# Mutating a minibinder against a Pedobacter sigma factor

The target was a sigma-70 family RNA polymerase sigma factor from Pedobacter, possibly a single domain of it. Its largely helical binding site combined hydrophobic and aromatic side chains with several lysines and arginines.

Target sequence: MQENIWKDIQNGDATAMKTLYRECYQNLYVHAYRMLPDKEKIKDCLHEIFCELWEKRNHIGDIAYIEAYLKTCVRNRILKEIKQNSHTENLDNIGESSEMSVYSYEQLLIESQYLEERKLKIWDAVNKLTPMQRQIISLKFYESLSYQAIAVQLQLKPRTVYNHVYAAIYTLKTALKV

Starting 75-residue binder: MSLEEILEELKKSSKNPEIRPILQKMLDIAREFAEEGGMDETDVLIILLVAIQMFIPINGFGEEIFEFLIDYLFQ

In silico complex, binder last:
């Protein structure tokens, strides 16, 4: 996906919009389906989201991570649909729809940017792990080995295996500021 | 709601048979670290994020779990 596809859409390039739709549709559909397994409601949801994106392209600011923004829009609208199904049979929901349409664009943009920035930080922090740290985590996850068994296999003291795991955690916590 | 409880609910709600074994392995690891002590929930969550990056191919499901755990970590 082109890094500047959002700018092309903002400039009125309908072909760029169709490209975005085709490249994101399947991932957005899967994202929505896991929350609400209703094919027709998902299709309507995605159609409405892309129509709104086009209509409001000059009112939404810069979008650094367009697919993440769209996933956040899908999540928000699907949660609203789920809430309406549990409440709408007995309640008036007009006020909620109006408030969400205005206030939620800024919140959705902020949330999508934070999520993508966090994903990049985690990927970058994982790349800082040593080969030994990666091997220990792989053995723990794939082979389900105890620290003792890992220590035997790698010809290390159990304390040393433990220290490598703690060092990996420390590296990641420091990079993520958690 | 604990990380263990959240992983159990994700496993129960998933209809994809390829996903449940992955979630079960993540749950087993979370329980093992909780029983061993010395690591808090954040420490366990970090290990799971690394494991997802190393083992689970990036697709709709793998990315969705990764994003869910990131949101949980930063609550």
């Amino acid at each position: 996906m082109q890094e500047n596809i959002w700018k092309d859409i903002q400039n009125g390039d309908a072909t760029a919009m169709k490209t975005l739709y085709r490249e994101c549709y399947q991932n957005l559909y899967v994202h929505a389906y896991r929350m609400l397994p209703d094919k027709e409601k998902i299709k309507d949801c995605l159609h409405e989201i892309f129509c709104e994106l086009w209509e409001k392209r000059n009112h939404i600011g810069d979008i650094a991570y367009i697919e993440a923004y769209l996933k956040t829009c899908v999540r928000n609208r699907i949660l609203k649909e789920i809430k309406q199904n549990s409440h709408t049979e007995n309640l008036d929901n007009i006020g909620e729809s109006s408030e969400m349409s205005v206030y939620s664009y800024e919140q959705l943009l902020i949330e999508s940017q934070y999520l993508e920035e966090r994903k990049l930080k985690i990927w970058d922090a994982v790349n800082k792990l040593t080969p030994m740290q990666r091997q220990i985590i792989s053995l723990k996850f794939y082979e389900s080995l105890s620290y003792q068994a890992i220590a035997v296999q790698l010809q290390l003291k159990p304390r040393t295996v433990y220290n490598h795991v703690y060092a990996a955690i420390y590296t990641l916590k420091t990079a993520l500021k958690v | 709601m604990s990380l263990e409880e959240i992983l159990e609910e994700l496993k129960k709600s998933s209809k994809n048979p390829e996903i449940r074994p992955i979630l079960q392995k993540m749950l087993d690891i979370a329980r093992e670290f909780a029983e061993e002590g010395g690591m808090d929930e954040t420490d366990v969550l970090i290990i799971l994020l690394v494991a997802i990056q190393m083992f689970i191919p990036i697709n709709g499901f793998g990315e969705e779990i990764f994003e869910f755990l990131i949101d949980y970590l930063f609550q």

All structures and binding outcomes were computed, and none was measured.

In the starting model, binder helix 2 lay against target Lys140, Phe141 and Tyr147. Helix 3 covered target Val126, Ile137, Ile169 and Leu172, while helix 4 met target Leu115, Lys119 and Ile122. Each trial mutated the running best, initially this starting binder.

## Trial 1: F33L, E63G, E64M, L73Y

These mutations were predicted to be harmful. No reliable pose emerged, leaving the cause uncertain. Previously, binder Phe33 had packed against target Lys140 and Tyr147, Glu63 had paired with target Lys71 and Lys119, and Glu64 had hydrogen-bonded to target His31.

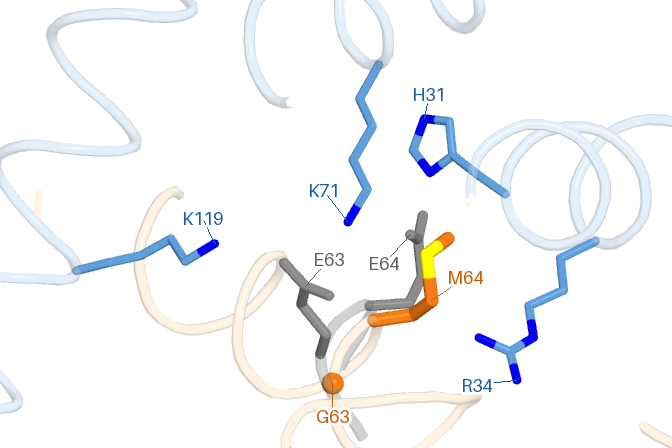
E64M and E63G overlaid on the earlier pose near target His31, Arg34, Lys71 and Lys119, with old side chains gray, new ones orange and target residues blue. These views use one predicted model apiece and draw its polar contacts as dashes; the description keeps to bonds found in a majority of the models.

## Trial 2: K15Q, M26L, F74Y

This variant was predicted to bind more tightly and became the running best. In helix 4, binder Tyr74 kept the packing against target Arg118 and Val178 and added a hydrogen bond to the target's Leu176 backbone. Its hydroxyl may have helped, although the mutation was not isolated. Binder Leu26 lost methionine's contact with target Phe141, and loop position 15 made no lasting contact before or after.

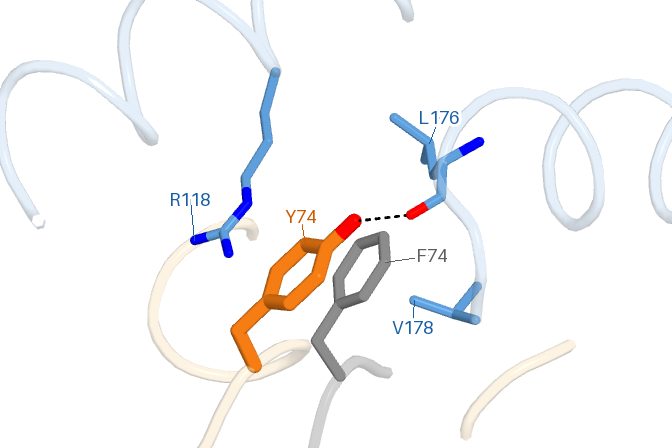
F74Y beside target Arg118, Leu176 and Val178.

## Trial 3: M1Q, E36K, F61D, E64L

The set was predicted to be harmless but offered no gain, so it was not kept. The binder gave up Glu36's packing against target Tyr147 and Glu64's salt bridge to target Lys71, suggesting that neither was essential. Binder positions 1 and 61 remained without steady contacts.

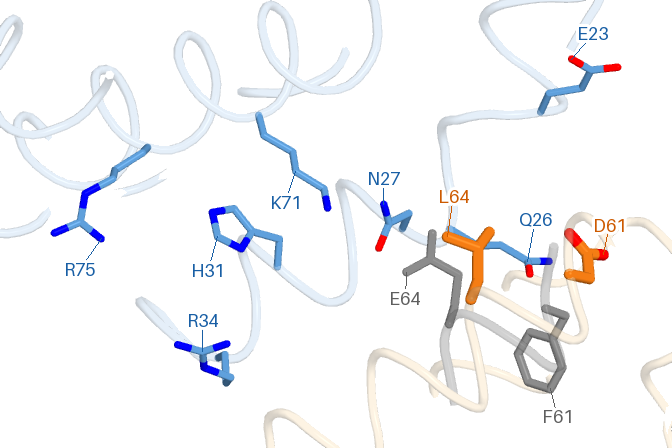
E64L and F61D near target His31, Arg34, Lys71 and Arg75.

## Trial 4: E36R, V50A, I58R, F61K

Tighter binding was predicted, and all four mutations were carried forward. Binder Arg36, in helix 2, packed against and hydrogen-bonded to target Tyr162. In helix 3, binder Arg58 reached target Tyr142, where isoleucine had made no steady contact. Arginine's long, flat-ended side chain suits aromatic rings, which may explain the gain. Binder Ala50 largely surrendered valine's packing against target Val126, Ile137 and Leu172, while Lys61 stayed out of the interface.

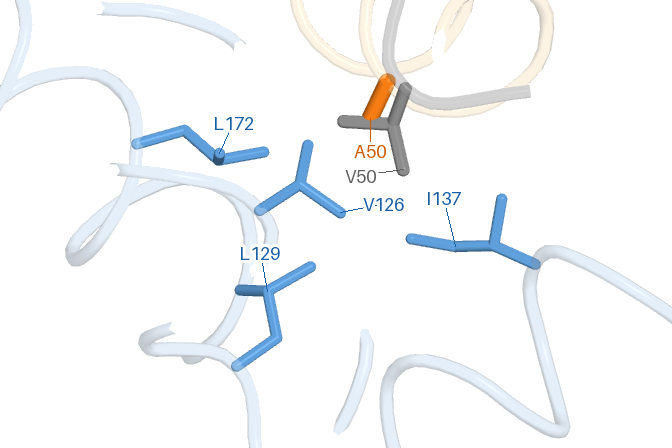
V50A among target Val126, Leu129, Ile137 and Leu172.

## Trial 5: L26F, Q53V, M54R

The variant was predicted to bind much more weakly. The pose moved, and binder Arg54 lost methionine's contact with target Ile137 while placing a positive charge beside target Arg134, a plausible source of repulsion. Binder Val53 exchanged target Ile122 for Val126 as a partner, and Phe26 still met target Phe141.

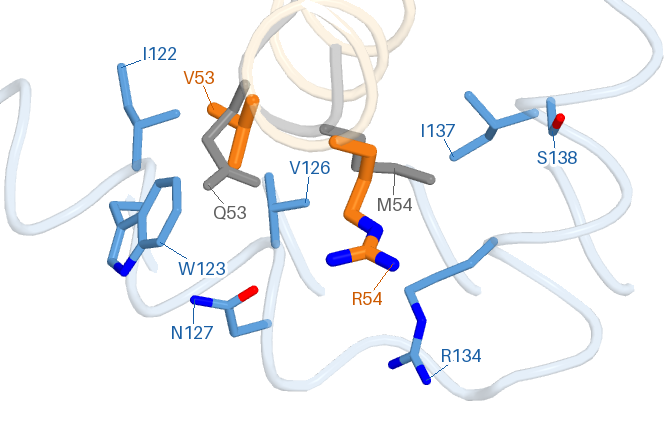
M54R and Q53V near target Trp123, Val126, Arg134 and Ile137.

## Trial 6: I19V, F55I, F66L

Together, these were predicted to be harmful. Binder Leu66 retained target Lys119 but lost Ile122. Binder Ile55 still met target Phe141 and Tyr142 and gained a hydrogen bond to the latter, but binder Arg58 lost its contact with that tyrosine. Removing two aromatic rings may have cost more than binder Val19 gained by packing against target Arg34.

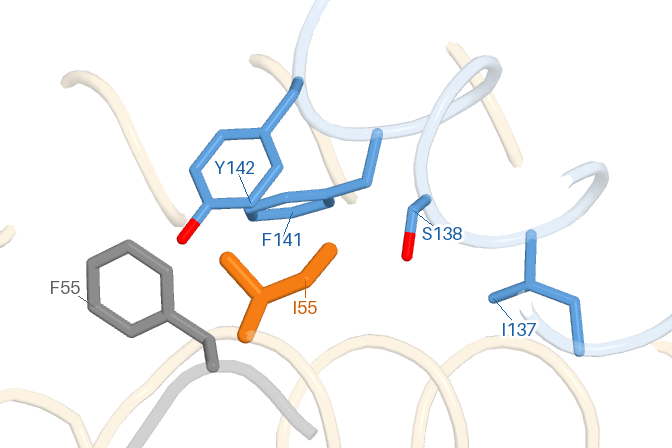
F55I beside target Ile137, Ser138, Phe141 and Tyr142.

## Trial 7: K25T, A50L, M54S, Q75E

Predicted binding was far weaker. Binder Thr25 lost lysine's hydrogen bonds to target Ser144 and the backbone of target Phe141 and Tyr142. The small, polar binder Ser54 no longer reached target Val126, Arg134 or Ile137. Binder Leu50 did pack against target Ile137, Ala168, Ile169 and Leu172, but in a shifted pose, so its extra bulk was not necessarily an advantage.

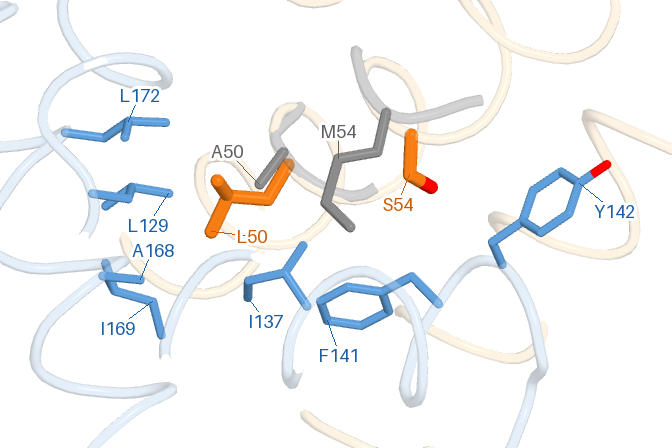
M54S and A50L near target Ile137, Tyr142, Ile169 and Leu172, with the old binder overlaid on the new pose.

## Trial 8: I46L, I56V

This pair was predicted to be helpful and gave a new running best. Both mutations lay in helix 3. Binder Leu46 met the same target residues as isoleucine had (Leu172, Lys173 and Val178), and position 56 had no steady partner either way. Target Tyr142 switched its hydrogen bond from the backbone of binder Met54 to binder Asn59. The contacts did not clearly explain the gain.

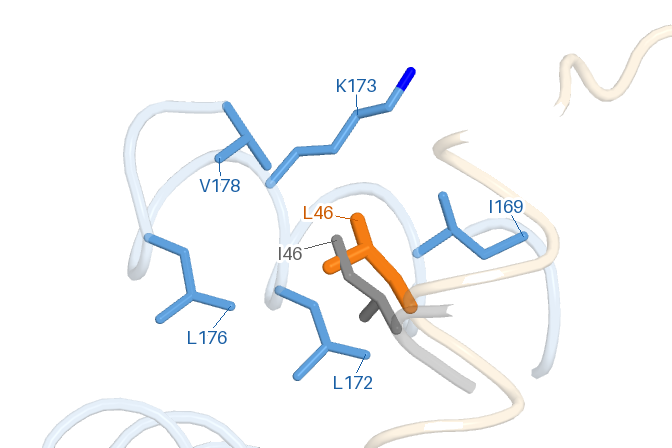
I46L beside target Leu172, Lys173 and Val178.

## Trial 9: I29T, D43N

The two mutations were predicted to be very harmful. In a displaced pose, the smaller, more polar binder Thr29 lost target Lys140 and only grazed Phe141. Neutral binder Asn43 reduced the salt bridge with target Lys173 to a hydrogen bond. Either loss could have contributed.

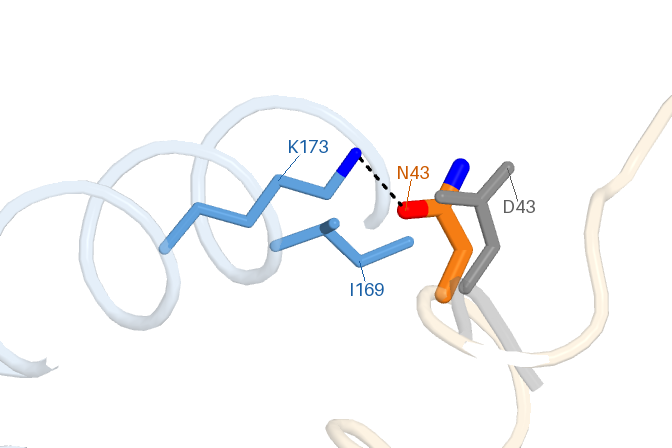
D43N near target Ile169 and Lys173, with the old binder overlaid on the new pose.

## Trial 10: S14V, Q15E, I47L, D71E

Much weaker binding was predicted for this variant. In the binder's loop, Val14 lost serine's hydrogen bond to the target's Arg34 backbone, and Glu15 lost contact with target Pro37. Binder Glu71 kept aspartate's charge but not its salt bridge to target Arg75, suggesting that length mattered. Binder Leu47 preserved the packing against target Val165 and Ile169.

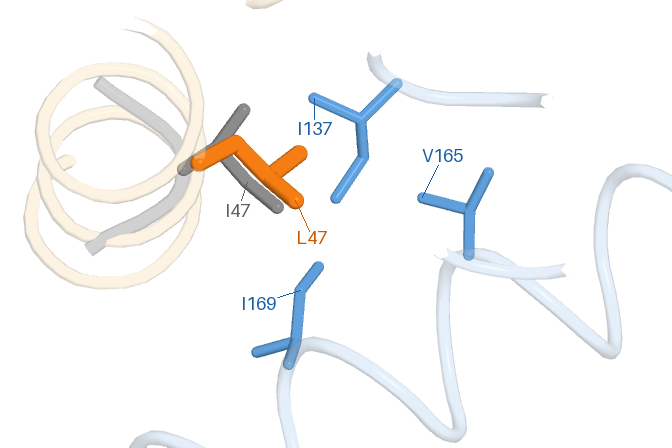
I47L beside target Ile137, Val165 and Ile169.

## Trial 11: Q15E, E32K, L49R, E64Q

This combination was predicted to be severely harmful. Without a dependable pose, the explanation was tentative. E32K reversed a binder charge that had paired with target Lys140, and L49R introduced a charge where leucine had packed against hydrophobic target Ile122.

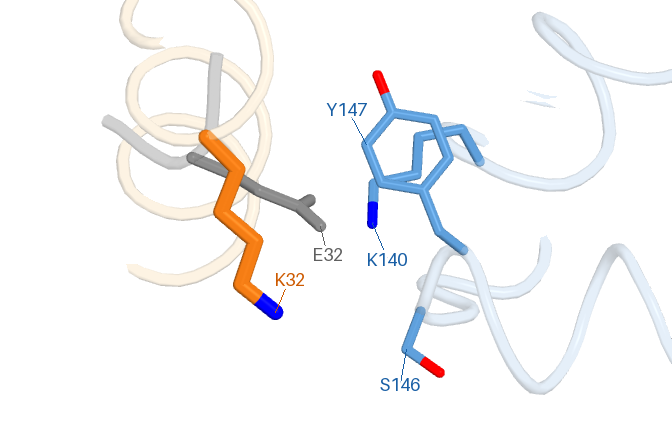
E32K overlaid on the earlier pose near target Lys140, Ser146 and Tyr147.

## Trial 12: I29T, D43N, I47L

The variant was predicted to bind more weakly, though the loss was smaller than in trial 9. Binder Leu47, the only difference between them, added contact with target Phe141, and Thr29 kept both of its partners, perhaps limiting the damage. The salt bridge to target Lys173 again became a hydrogen bond, and binder Lys25 lost its hold on target Phe141.

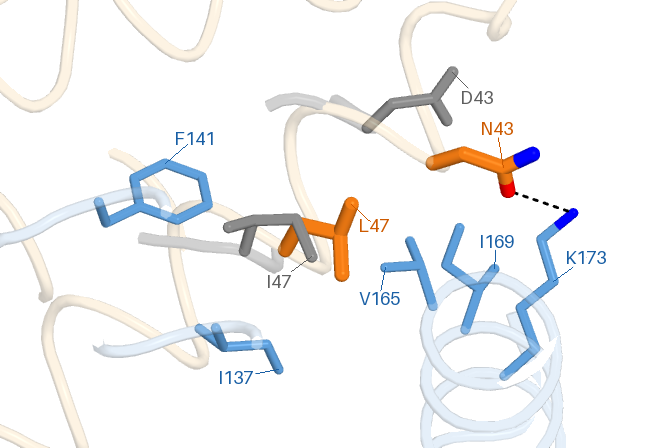
I47L and D43N near target Phe141, Val165, Ile169 and Lys173.

## Trial 13: S13N, L26M, R36E, L73Y

These four were predicted to be harmful. Returning binder position 36 to glutamate removed the packing against target Tyr147 and Tyr162, consistent with a benefit from arginine. The pose shifted, and new contacts from binder Asn13 to target Tyr29 and from binder Tyr73 to target Leu176 apparently did not compensate. Binder Met26 still touched target Phe141.

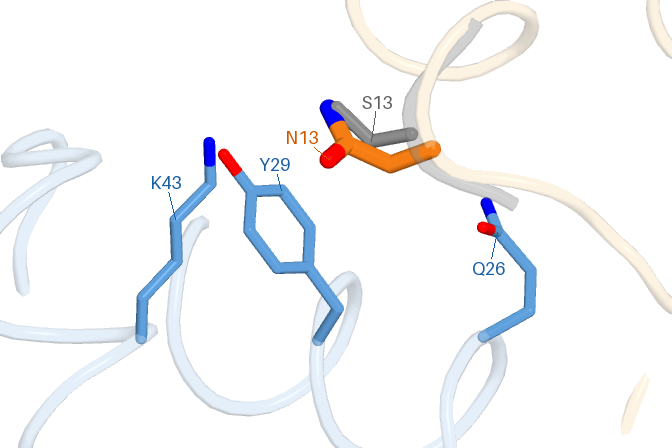
S13N near target Gln26, Tyr29 and Lys43, with the old binder overlaid on the new pose.

## Trial 14: E64T, F66D, I70G, D71L

Binding was predicted to weaken sharply, and no trustworthy pose was found. In helix 4, binder Phe66 and Ile70 had both covered target Lys119 and Ile122, while Asp71 had paired with target Arg75. Aspartate and glycine probably stripped away that packing and may have destabilized the helix, and leucine could not form the salt bridge.

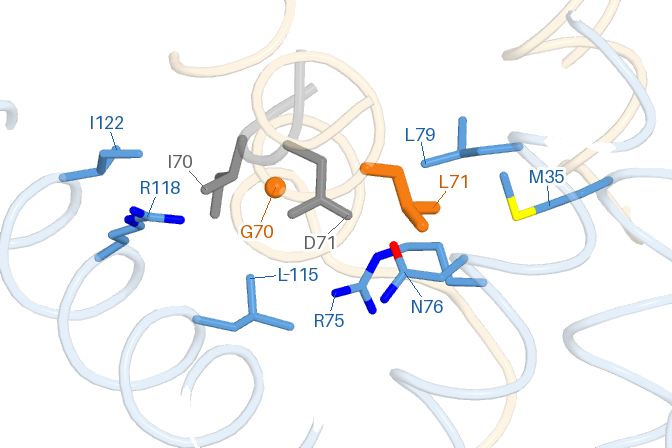
I70G and D71L overlaid on the earlier pose near target Arg75, Leu115, Arg118 and Ile122.

## Trial 15: I29T, G37E

The pair was predicted to bind far more weakly. The binder moved, with Thr29 leaving the interface and Lys25 losing target Phe141. In the binder's loop, Glu37 only brushed target Lys140 and Tyr147, and replacing glycine may have strained the turn. Every variant containing I29T fared worse, but that mutation was never tested alone.

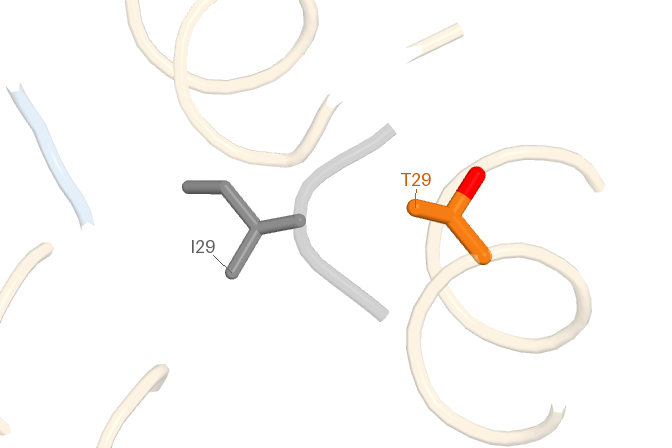
I29T, with the old binder overlaid on the new pose and no target residue close enough to be drawn.

## The final design

The overall best came from trial 8 and carried K15Q, M26L, E36R, I46L, V50A, I56V, I58R, F61K and F74Y. It was predicted to bind far more tightly than the starting binder, with a confidently modelled interface.

Final sequence: MSLEEILEELKKSSQNPEIRPILQKLLDIAREFAERGGMDETDVLLILLAAIQMFVPRNGKGEEIFEFLIDYLYQ

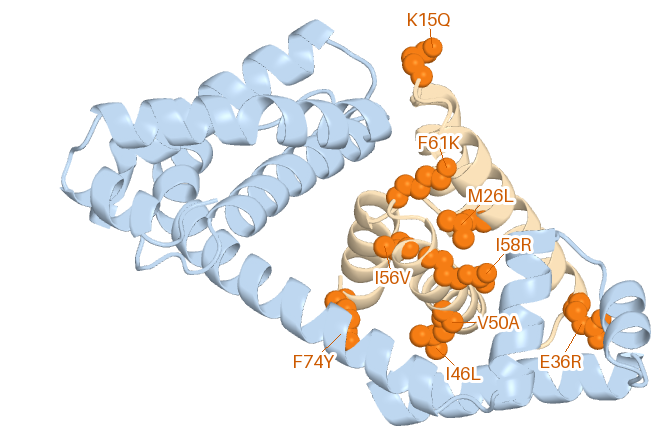
The final complex, with the target pale blue, the binder pale orange and side chains that differ from the start as orange spheres.

## What this target wants from a binder

Because mutations came in groups, preferences at single positions remain inferences. The predictions favored hydrophobic binder residues along the interface: Ile29 and Phe55 against target Phe141, Leu46 against target Leu172, Met54 against target Val126 and Ile137, and Leu49, Phe66 and Ile70 around target Ile122. Alanine sufficed at binder position 50.

Around this core, they favored acidic binder Glu32, Asp43 and Asp71 opposite target Lys140, Lys173 and Arg75. They also favored binder Arg36 and Arg58 against target tyrosines, Tyr74 against target Arg118, and hydrogen bonds from binder Ser14 and Lys25.

The predictions argued against shrinking the main hydrophobic side chains or making them polar, breaking those salt bridges, and placing positive charge beside target Arg134 or Lys140.